Minibinder variants against an iron-sulfur cluster biosynthesis family protein

The target is an iron-sulfur cluster biosynthesis family protein from Bacillales.

Target sequence: MNLSIKQGDTRHAIKAALKDAKGNVVDLTGARVRFVMAKSFTSRMIDREVPIVDNQVMVVFEPGETDEAGKMMAEFRVTYPDGKTETFPTESYITISIQKTLGGV

Starting binder sequence: SNREVEMSRVPYGPGALQLAKRYYRSQRARYLRIGLSEEFVTRQERKMAEAGDDADKLFAVLREINREVRAALARLAQ

This is the structural model for those sequences.
Amino acid sequence: MNLSIKQGDTRHAIKAALKDAKGNVVDLTGARVRFVMAKSFTSRMIDREVPIVDNQVMVVFEPGETDEAGKMMAEFRVTYPDGKTETFPTESYITISIQKTLGGV
Amino acid sequence: SNREVEMSRVPYGPGALQLAKRYYRSQRARYLRIGLSEEFVTRQERKMAEAGDDADKLFAVLREINREVRAALARLAQ
């Protein structure tokens, strides 16, 4: 799963449907979701709660969050009302490629 | 076995900001339940309304909320 954006661009939101093993969108009622994006396992760039709208997750990038170019790994971590957690996707990562701009940031 | 993510881009605009505001306003009961003060929550709601479509002002409010929620959750885990 790949998404590309240009370095410094914040005029995009990401909408994500989190799906179970049968392909059904999980019920996020009462849940909270963290979006984690990292350049490496030791270099976390984003780790914050993100909005849930119409049972989908929405990431609106804040100023500065797309300023470093590179291939980033990302995932969503859900905490359900009963306190149990799940990570999406379970295998591998979402790849977010932040492309270097010609004009700089 | 596999949890999957289906992603799409949504153009950033007033609609995306309004959806984000709707989410944070909907969380008032949870914020109070985890120990944020009514004064703090009401102030953030006021700041969100005053931000209008100003993304920089809105993100400053959301960052404050996220920080205090994280702190409140950490206190509950002790």
């Amino acid at each position: 799963m790949n998404l590309s954006i240009k370095q410094g661009d914040t005029r995009h939101a990401i909408k994500a449907a989190l799906k179970d093993a049968k392909g059904n969108v999980v019920d996020l009622t009462g849940a909270r979701v963290r979006f984690v994006m990292a350049k490496s396992f030791t270099s976390r760039m984003i780790d914050r709660e993100v909005p849930i709208v119409d049972n989908q997750v929405m990431v609106v990038f804040e100023p500065g969050e797309t300023d470093e170019a590179g291939k980033m790994m990302a995932e969503f971590r859900v905490t359900y009302p009963d306190g149990k957690t799940e990570t999406f996707p379970t295998e591998s990562y979402i790849t977010i490629s932040i492309q270097k701009t010609l004009g700089g940031v | 076995s596999n949890r999957e993510v289906e992603m799409s881009r949504v153009p950033y605009g007033p609609g995306a900001l309004q959806l984000a505001k709707r989410y944070y306003r909907s969380q008032r009961a949870r914020y109070l339940r985890i120990g944020l003060s009514e004064e703090f929550v009401t102030r953030q709601e006021r700041k969100m309304a005053e931000a209008g479509d100003d993304a920089d002002k809105l993100f400053a409010v959301l960052r404050e909320i996220n920080r205090e929620v994280r702190a409140a959750l950490a206190r509950l885990a002790q």

All structures and binding effects described here are computed predictions rather than measurements.

1. What does M7L+Y12E do to the starting binder, the first template? Binder Met7, on the strand, rests against target Met1, Ile14 and Ile94, while binder Tyr12, in the following loop, touches target Arg11, His12 and Val60. Result: A predicted loss. The model finds no reliable bound arrangement. Replacing an aromatic ring with a charge may cost packing, but either substitution could be responsible.

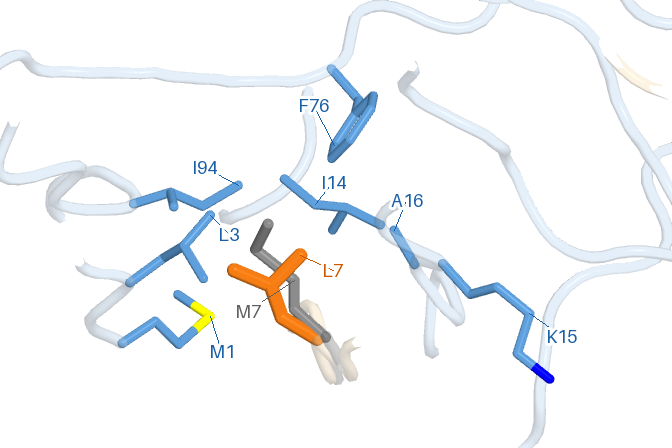
M7L near target Met1, Ile14 and Ile94, with the old side chain gray, the new one orange and target residues blue. The close-ups each come from a single predicted structure, whose polar contacts are dashed; the text counts only contacts that most of the models share.

2. How does M7E+L19Y fare? Binder Met7 occupies the same nonpolar patch, and binder Leu19, in the first helix, touches target Val53 and Met58. Result: The pair brings a predicted loss, with the binder's placement uncertain. Burying a carboxylate is usually costly, and tyrosine may be too bulky, though the two effects cannot be separated.

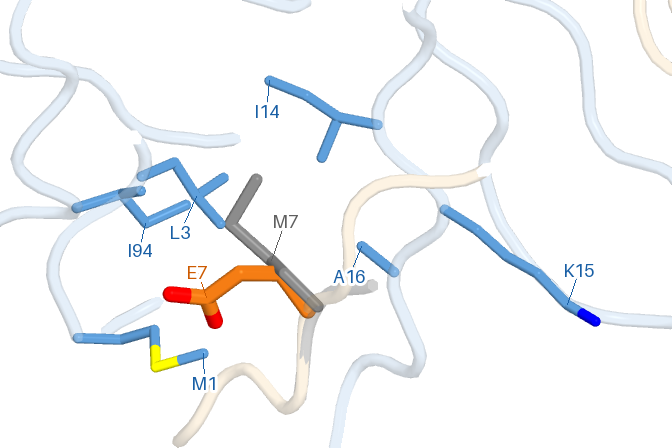
M7E among target Met1, Leu3, Ile14 and Ile94.

3. What follows from S1D+Y23F? The backbone of the binder's terminal Ser1 hydrogen-bonds to target Thr90. Binder Tyr23, in the first helix, hydrogen-bonds to target Glu49 and lies against Pro51 and Ile52. Result: A loss is predicted. No dependable complex emerges to show whether the added charge or the missing hydroxyl matters more.

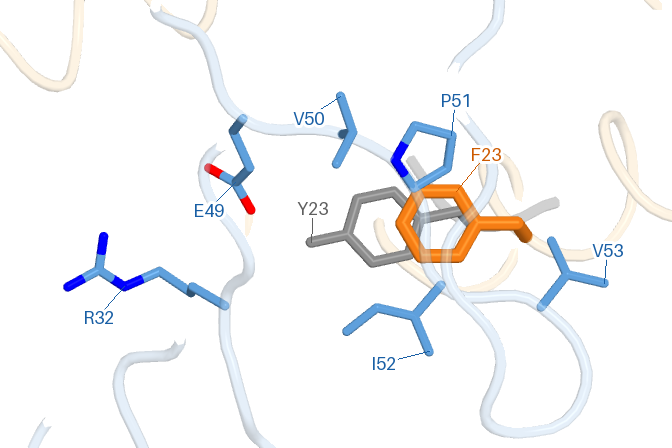
Y23F beside target Glu49, Pro51 and Ile52.

4. What is the effect of R9L+R70E? Binder Arg9, on the strand, touches target Leu3 and His12 and hydrogen-bonds to the Ser4 backbone. Binder Arg70, in the third helix, bonds to the backbone of target Asp47. Result: A large predicted gain, and this variant becomes the template. Leu9 nestles against target Leu3, Ile5 and His12. Glu70 forms a salt bridge with target Arg34, touches Arg48 and bonds to the Glu49 backbone. Nonpolar packing and better charge matching may both contribute.

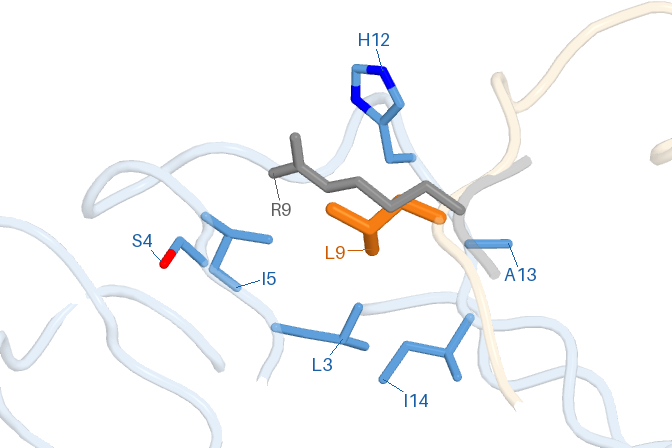
R9L beside target Leu3, Ile5 and His12.

5. How does S1Y compare with the template? Binder Ser1 now only grazes target Ala21. Result: The predicted loss is large. Tyr1 merely brushes target Thr90, while distant contacts disappear, including binder Tyr24 with target Pro51 and binder Asn66 with target Glu62. The local contacts do not explain so great a change.

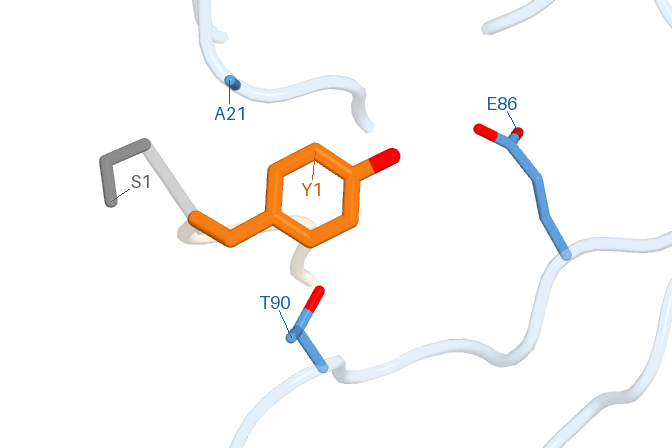
S1Y near target Ala21, Glu86 and Thr90.

6. What happens with R33V+N66Y? Binder Arg33, in the first helix, has no lasting target contact, and binder Asn66, in the third, hydrogen-bonds to target Glu62. Result: A large predicted loss, without a trustworthy binding geometry. The ring may fit poorly where a small amide sat, although an effect of Val33 cannot be excluded.

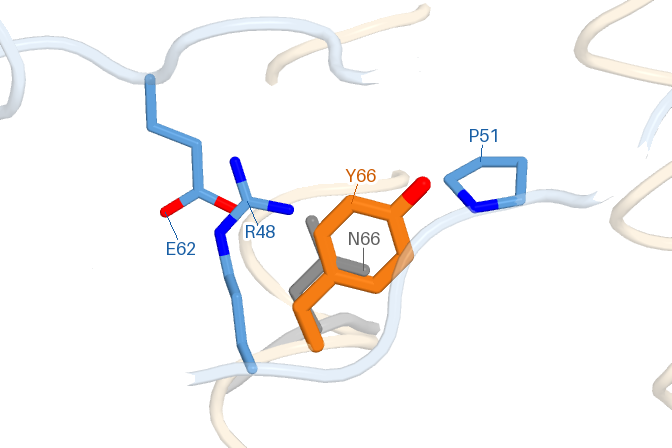
N66Y laid onto the template's pose, near target Arg48, Pro51 and Glu62.

7. What does L19G do? Binder Leu19 leans on target Val53 in the template. Result: Removing the side chain gives a large predicted gain and is carried forward. Gly19 hardly reaches Val53, but binder Leu9 now touches target Ile14, binder Pro11 meets target His12, and binder Tyr12 bonds to that histidine's backbone. A few other contacts lapse. Less bulk here plausibly lets the strand and loop settle better, despite glycine's usual cost in a helix.

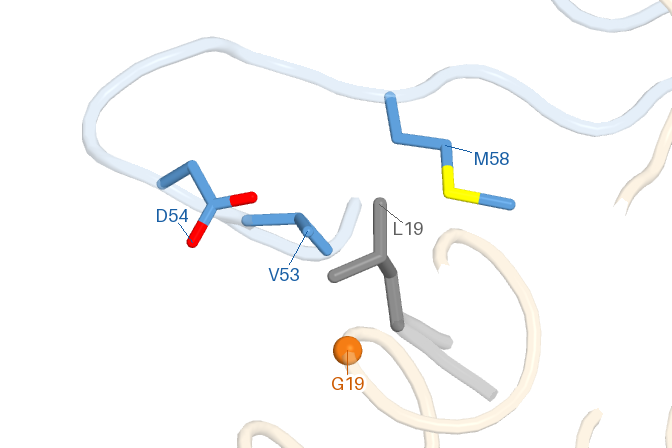
L19G near target Val53, Asp54 and Met58.

8. How does G15E fare? Binder Gly15, in the first helix, makes no persistent contact with the target. Result: Predicted binding is essentially unchanged, and the template stays. Glu15 finds no partner either, which probably explains the tolerance.

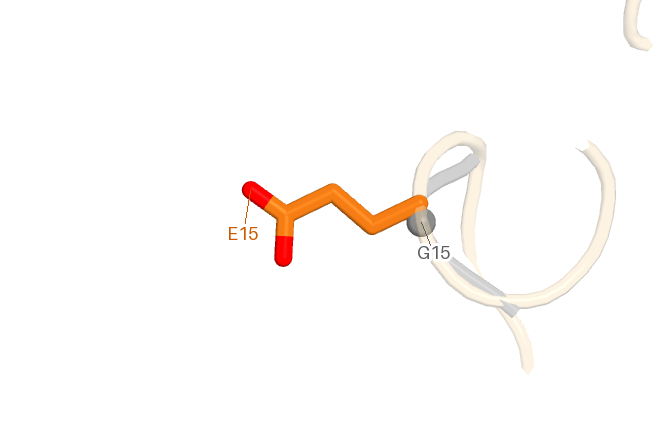
G15E, with no target residue close enough to draw.

9. What comes of E6V+N66A? Binder Glu6, on the strand, pairs its backbone with target Ala17 and forms a salt bridge with target Lys19. Binder Asn66 bonds to target Glu62. Result: This variant suffers a large predicted loss. Val6 keeps the backbone pairing and still touches Lys19, without the salt bridge, while Ala66 scarcely reaches Glu62. Two polar interactions vanish together, so this variant alone cannot apportion the cost.

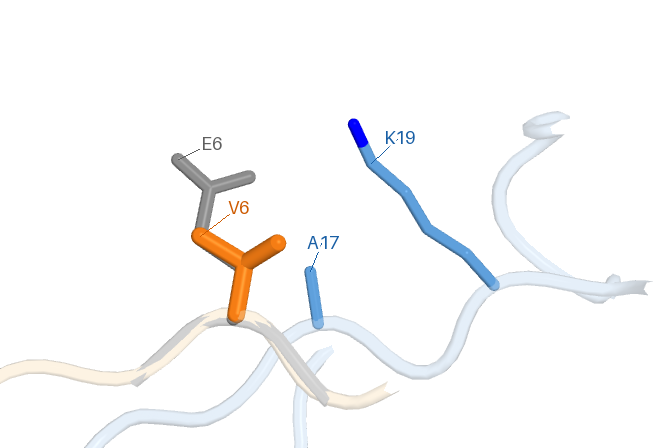
E6V beside target Ala17 and Lys19.

10. Where does R3T+V10E stand? Binder Arg3, just before the strand, forms a salt bridge with target Glu86 and contacts Asp20, Thr87, Phe88 and Thr90. Binder Val10, on the strand, pairs with the backbone of target Ala13 and touches Lys15. Result: About level in predicted binding, so neither substitution is kept. Thr3 loses the salt bridge but adds hydrogen bonding to Thr90, and Glu10 loses the Lys15 contact. Backbone pairing survives at both positions and may matter more than these side chains.

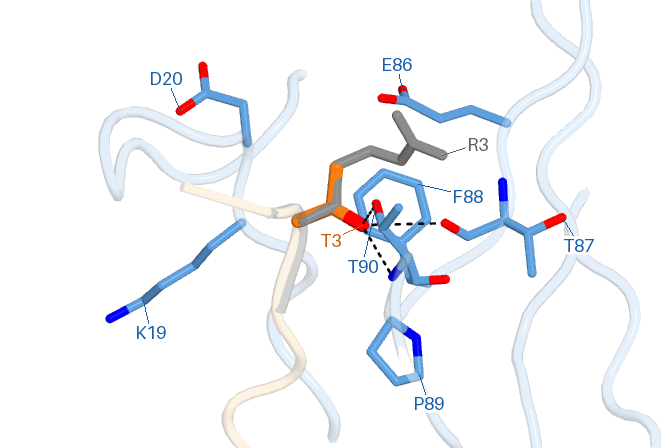
R3T near target Asp20, Glu86, Phe88 and Thr90.

11. What is the effect of M7V+Y23V? Binder Met7 now contacts target Met1, Leu3, Ile14, Ala16 and Ile94, and binder Tyr23 covers target Pro51 and Ile52. Result: A large loss is predicted, and the binder cannot be placed reliably. Valine is nonpolar but may be too short for either site.

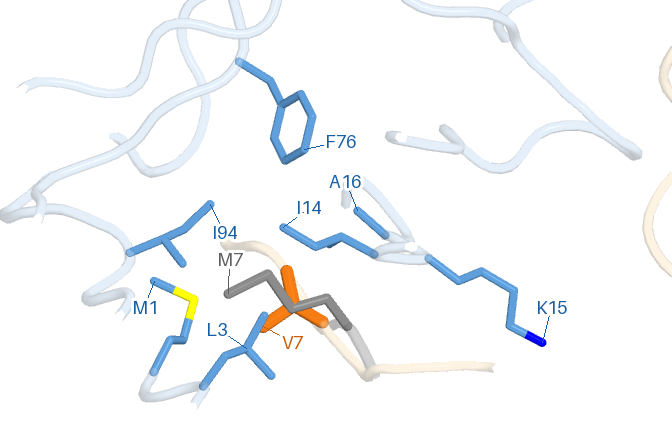
M7V among target Met1, Leu3, Ile14, Ala16 and Ile94.

12. What does E70K do? Binder Glu70 pairs with target Arg34, touches Arg48 and bonds to the Glu49 backbone. Result: Reversing the charge causes a large predicted loss. Lys70 makes only a hydrogen bond to the backbone of target Asp47, as the starting arginine did. The nearby target arginines appear to favor an acid over either base.

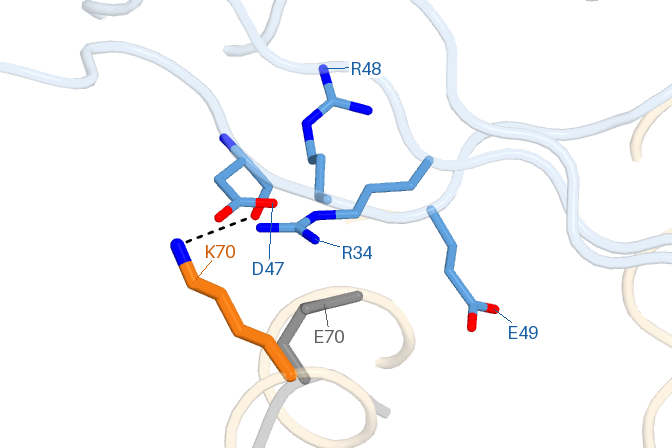
E70K near target Arg34, Asp47, Arg48 and Glu49.

13. How does E6V fare alone? Binder Glu6 has its backbone bond to target Ala17 and its salt bridge to target Lys19. Result: No appreciable change is predicted, and the template is retained. Val6 preserves the backbone bond and the packing against Lys19, so the salt bridge seems dispensable. This points to N66A, alone or in combination, as the source of the loss in variant 9.

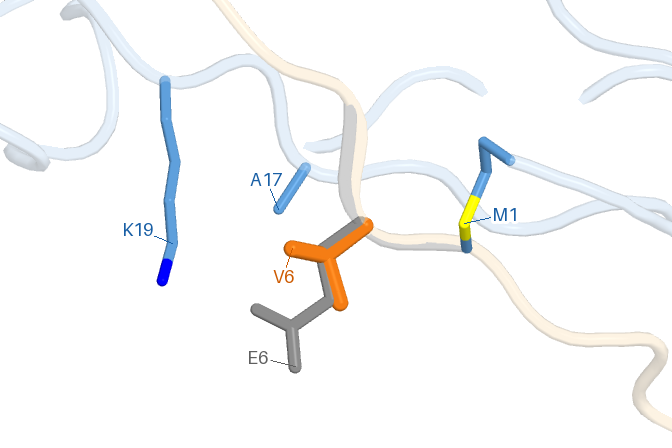
E6V with target Met1, Ala17 and Lys19.

14. What follows from N66R? Binder Asn66 offers a neutral hydrogen bond to target Glu62. Result: A large predicted loss. Arg66 gains a salt bridge with Glu62 but also presses against the positively charged target Arg48, and binder Tyr12 loses its bond to target His12. Repulsion and bulk may outweigh the new pairing. Together with the tyrosine and alanine variants, this suggests a site for a compact polar side chain.

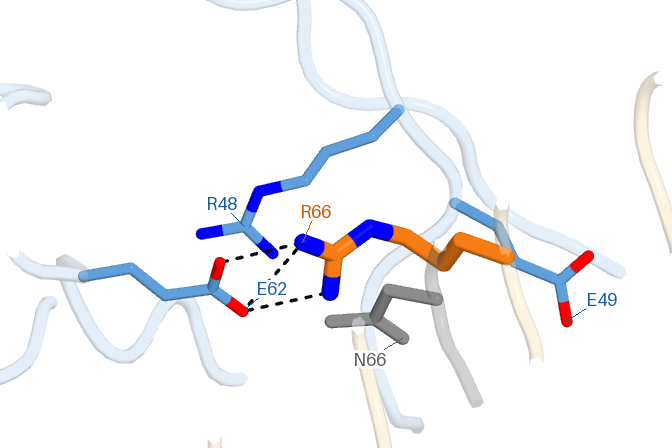
N66R near target Arg48, Glu49 and Glu62.

15. What happens with E4D+V5W on the strand? Binder Glu4 pairs its backbone with target Lys19, and binder Val5 sits among target Leu18, Phe76, Phe88, Pro89 and Ile94. Result: The outcome is a predicted loss. Asp4 keeps the pairing and adds bonds to target Thr90. Trp5 touches target Met1, Pro89 and Ile94 but leaves Leu18 and both phenylalanines. Tryptophan may be too large for the pocket, though it is not tested separately.

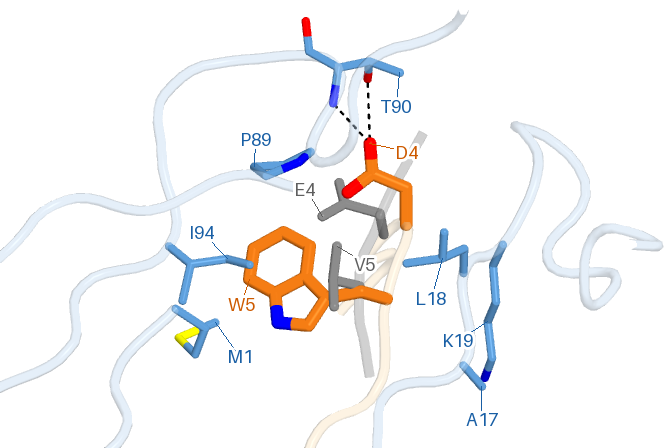
E4D+V5W near target Leu18, Lys19, Pro89, Thr90 and Ile94.

16. How does G19I compare? Binder Gly19 has only glancing contact with target Val53. Result: Isoleucine produces a large predicted loss. It packs against Val53, but binder Leu9 leaves target Ile14 and binder Tyr12 loses its bond to target His12. Both contacts arrived with glycine, supporting the idea that bulk here disturbs the fit elsewhere.

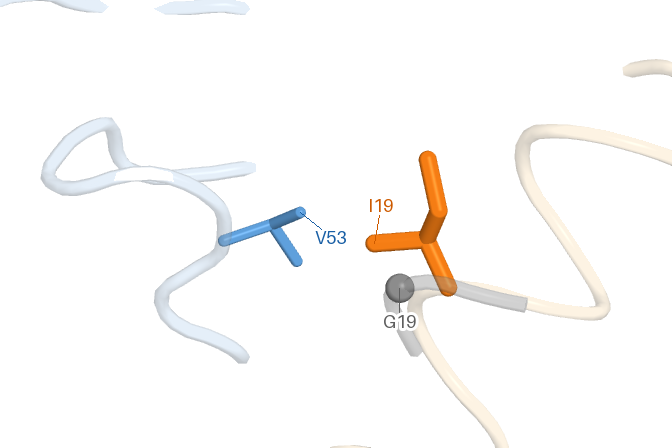
G19I beside target Val53.

17. What comes of A20L+A60P? Binder Ala20, in the first helix, just brushes target Val53, and binder Ala60, in the third, has no regular target contact. Result: A predicted gain makes this the new template. Leu20 reaches target Pro51, Met58 and Val60, while Pro60 stays out of contact. Filling that nonpolar patch is a likely reason, although proline could also alter the helix.

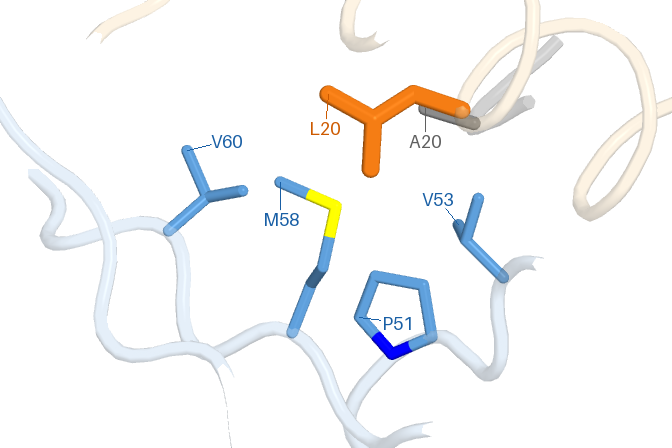
A20L among target Pro51, Val53, Met58 and Val60.

18. What does L20G do? Binder Leu20 lies against target Pro51, Met58 and Val60. Result: A large predicted loss. Gly20 only skims target Pro51, Val53 and Met58, and binder Leu9, Pro11 and Tyr12 lose the contacts gained in variant 7. Leucine's packing appears valuable, and glycine may also loosen the helix.

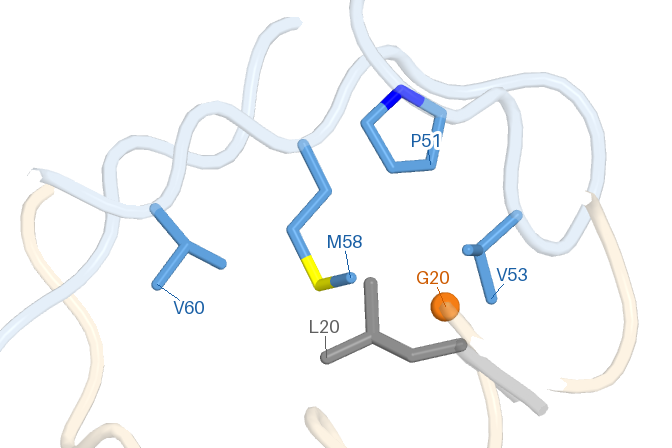
L20G among target Pro51, Val53, Met58 and Val60.

The best design overall is variant 17, which carries R9L+L19G+A20L+A60P+R70E and shows a large predicted gain over the start.

Final sequence: SNREVEMSLVPYGPGALQGLKRYYRSQRARYLRIGLSEEFVTRQERKMAEAGDDADKLFPVLREINREVEAALARLAQ

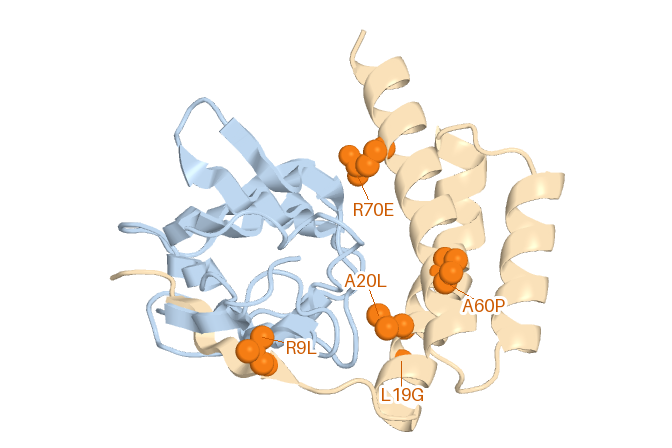
The whole final complex, with the target pale blue, the binder pale orange and side chains that differ from the start as orange spheres.

The predictions favor a binder strand that pairs its backbone with target Ala13, Lys15, Ala17 and Lys19 and presents nonpolar side chains of suitable size: compact Val5, long, flexible Met7 and Leu9. Binder Tyr12 and Tyr23 add aromatic packing, though these five positions are changed only in paired substitutions. Binder positions 3, 6, 10 and 15 tolerate the replacements tried.

On the binder's helices, the predictions favor glycine at 19 beside a leucine at 20 that covers target Pro51, Met58 and Val60. They also favor a small neutral hydrogen-bonding residue at 66, facing target Glu62, and an acid at 70, facing target Arg34. They disfavor bulk at binder position 19, glycine at 20, positive charge at 66 or 70, tyrosine at 1 and probably tryptophan at 5.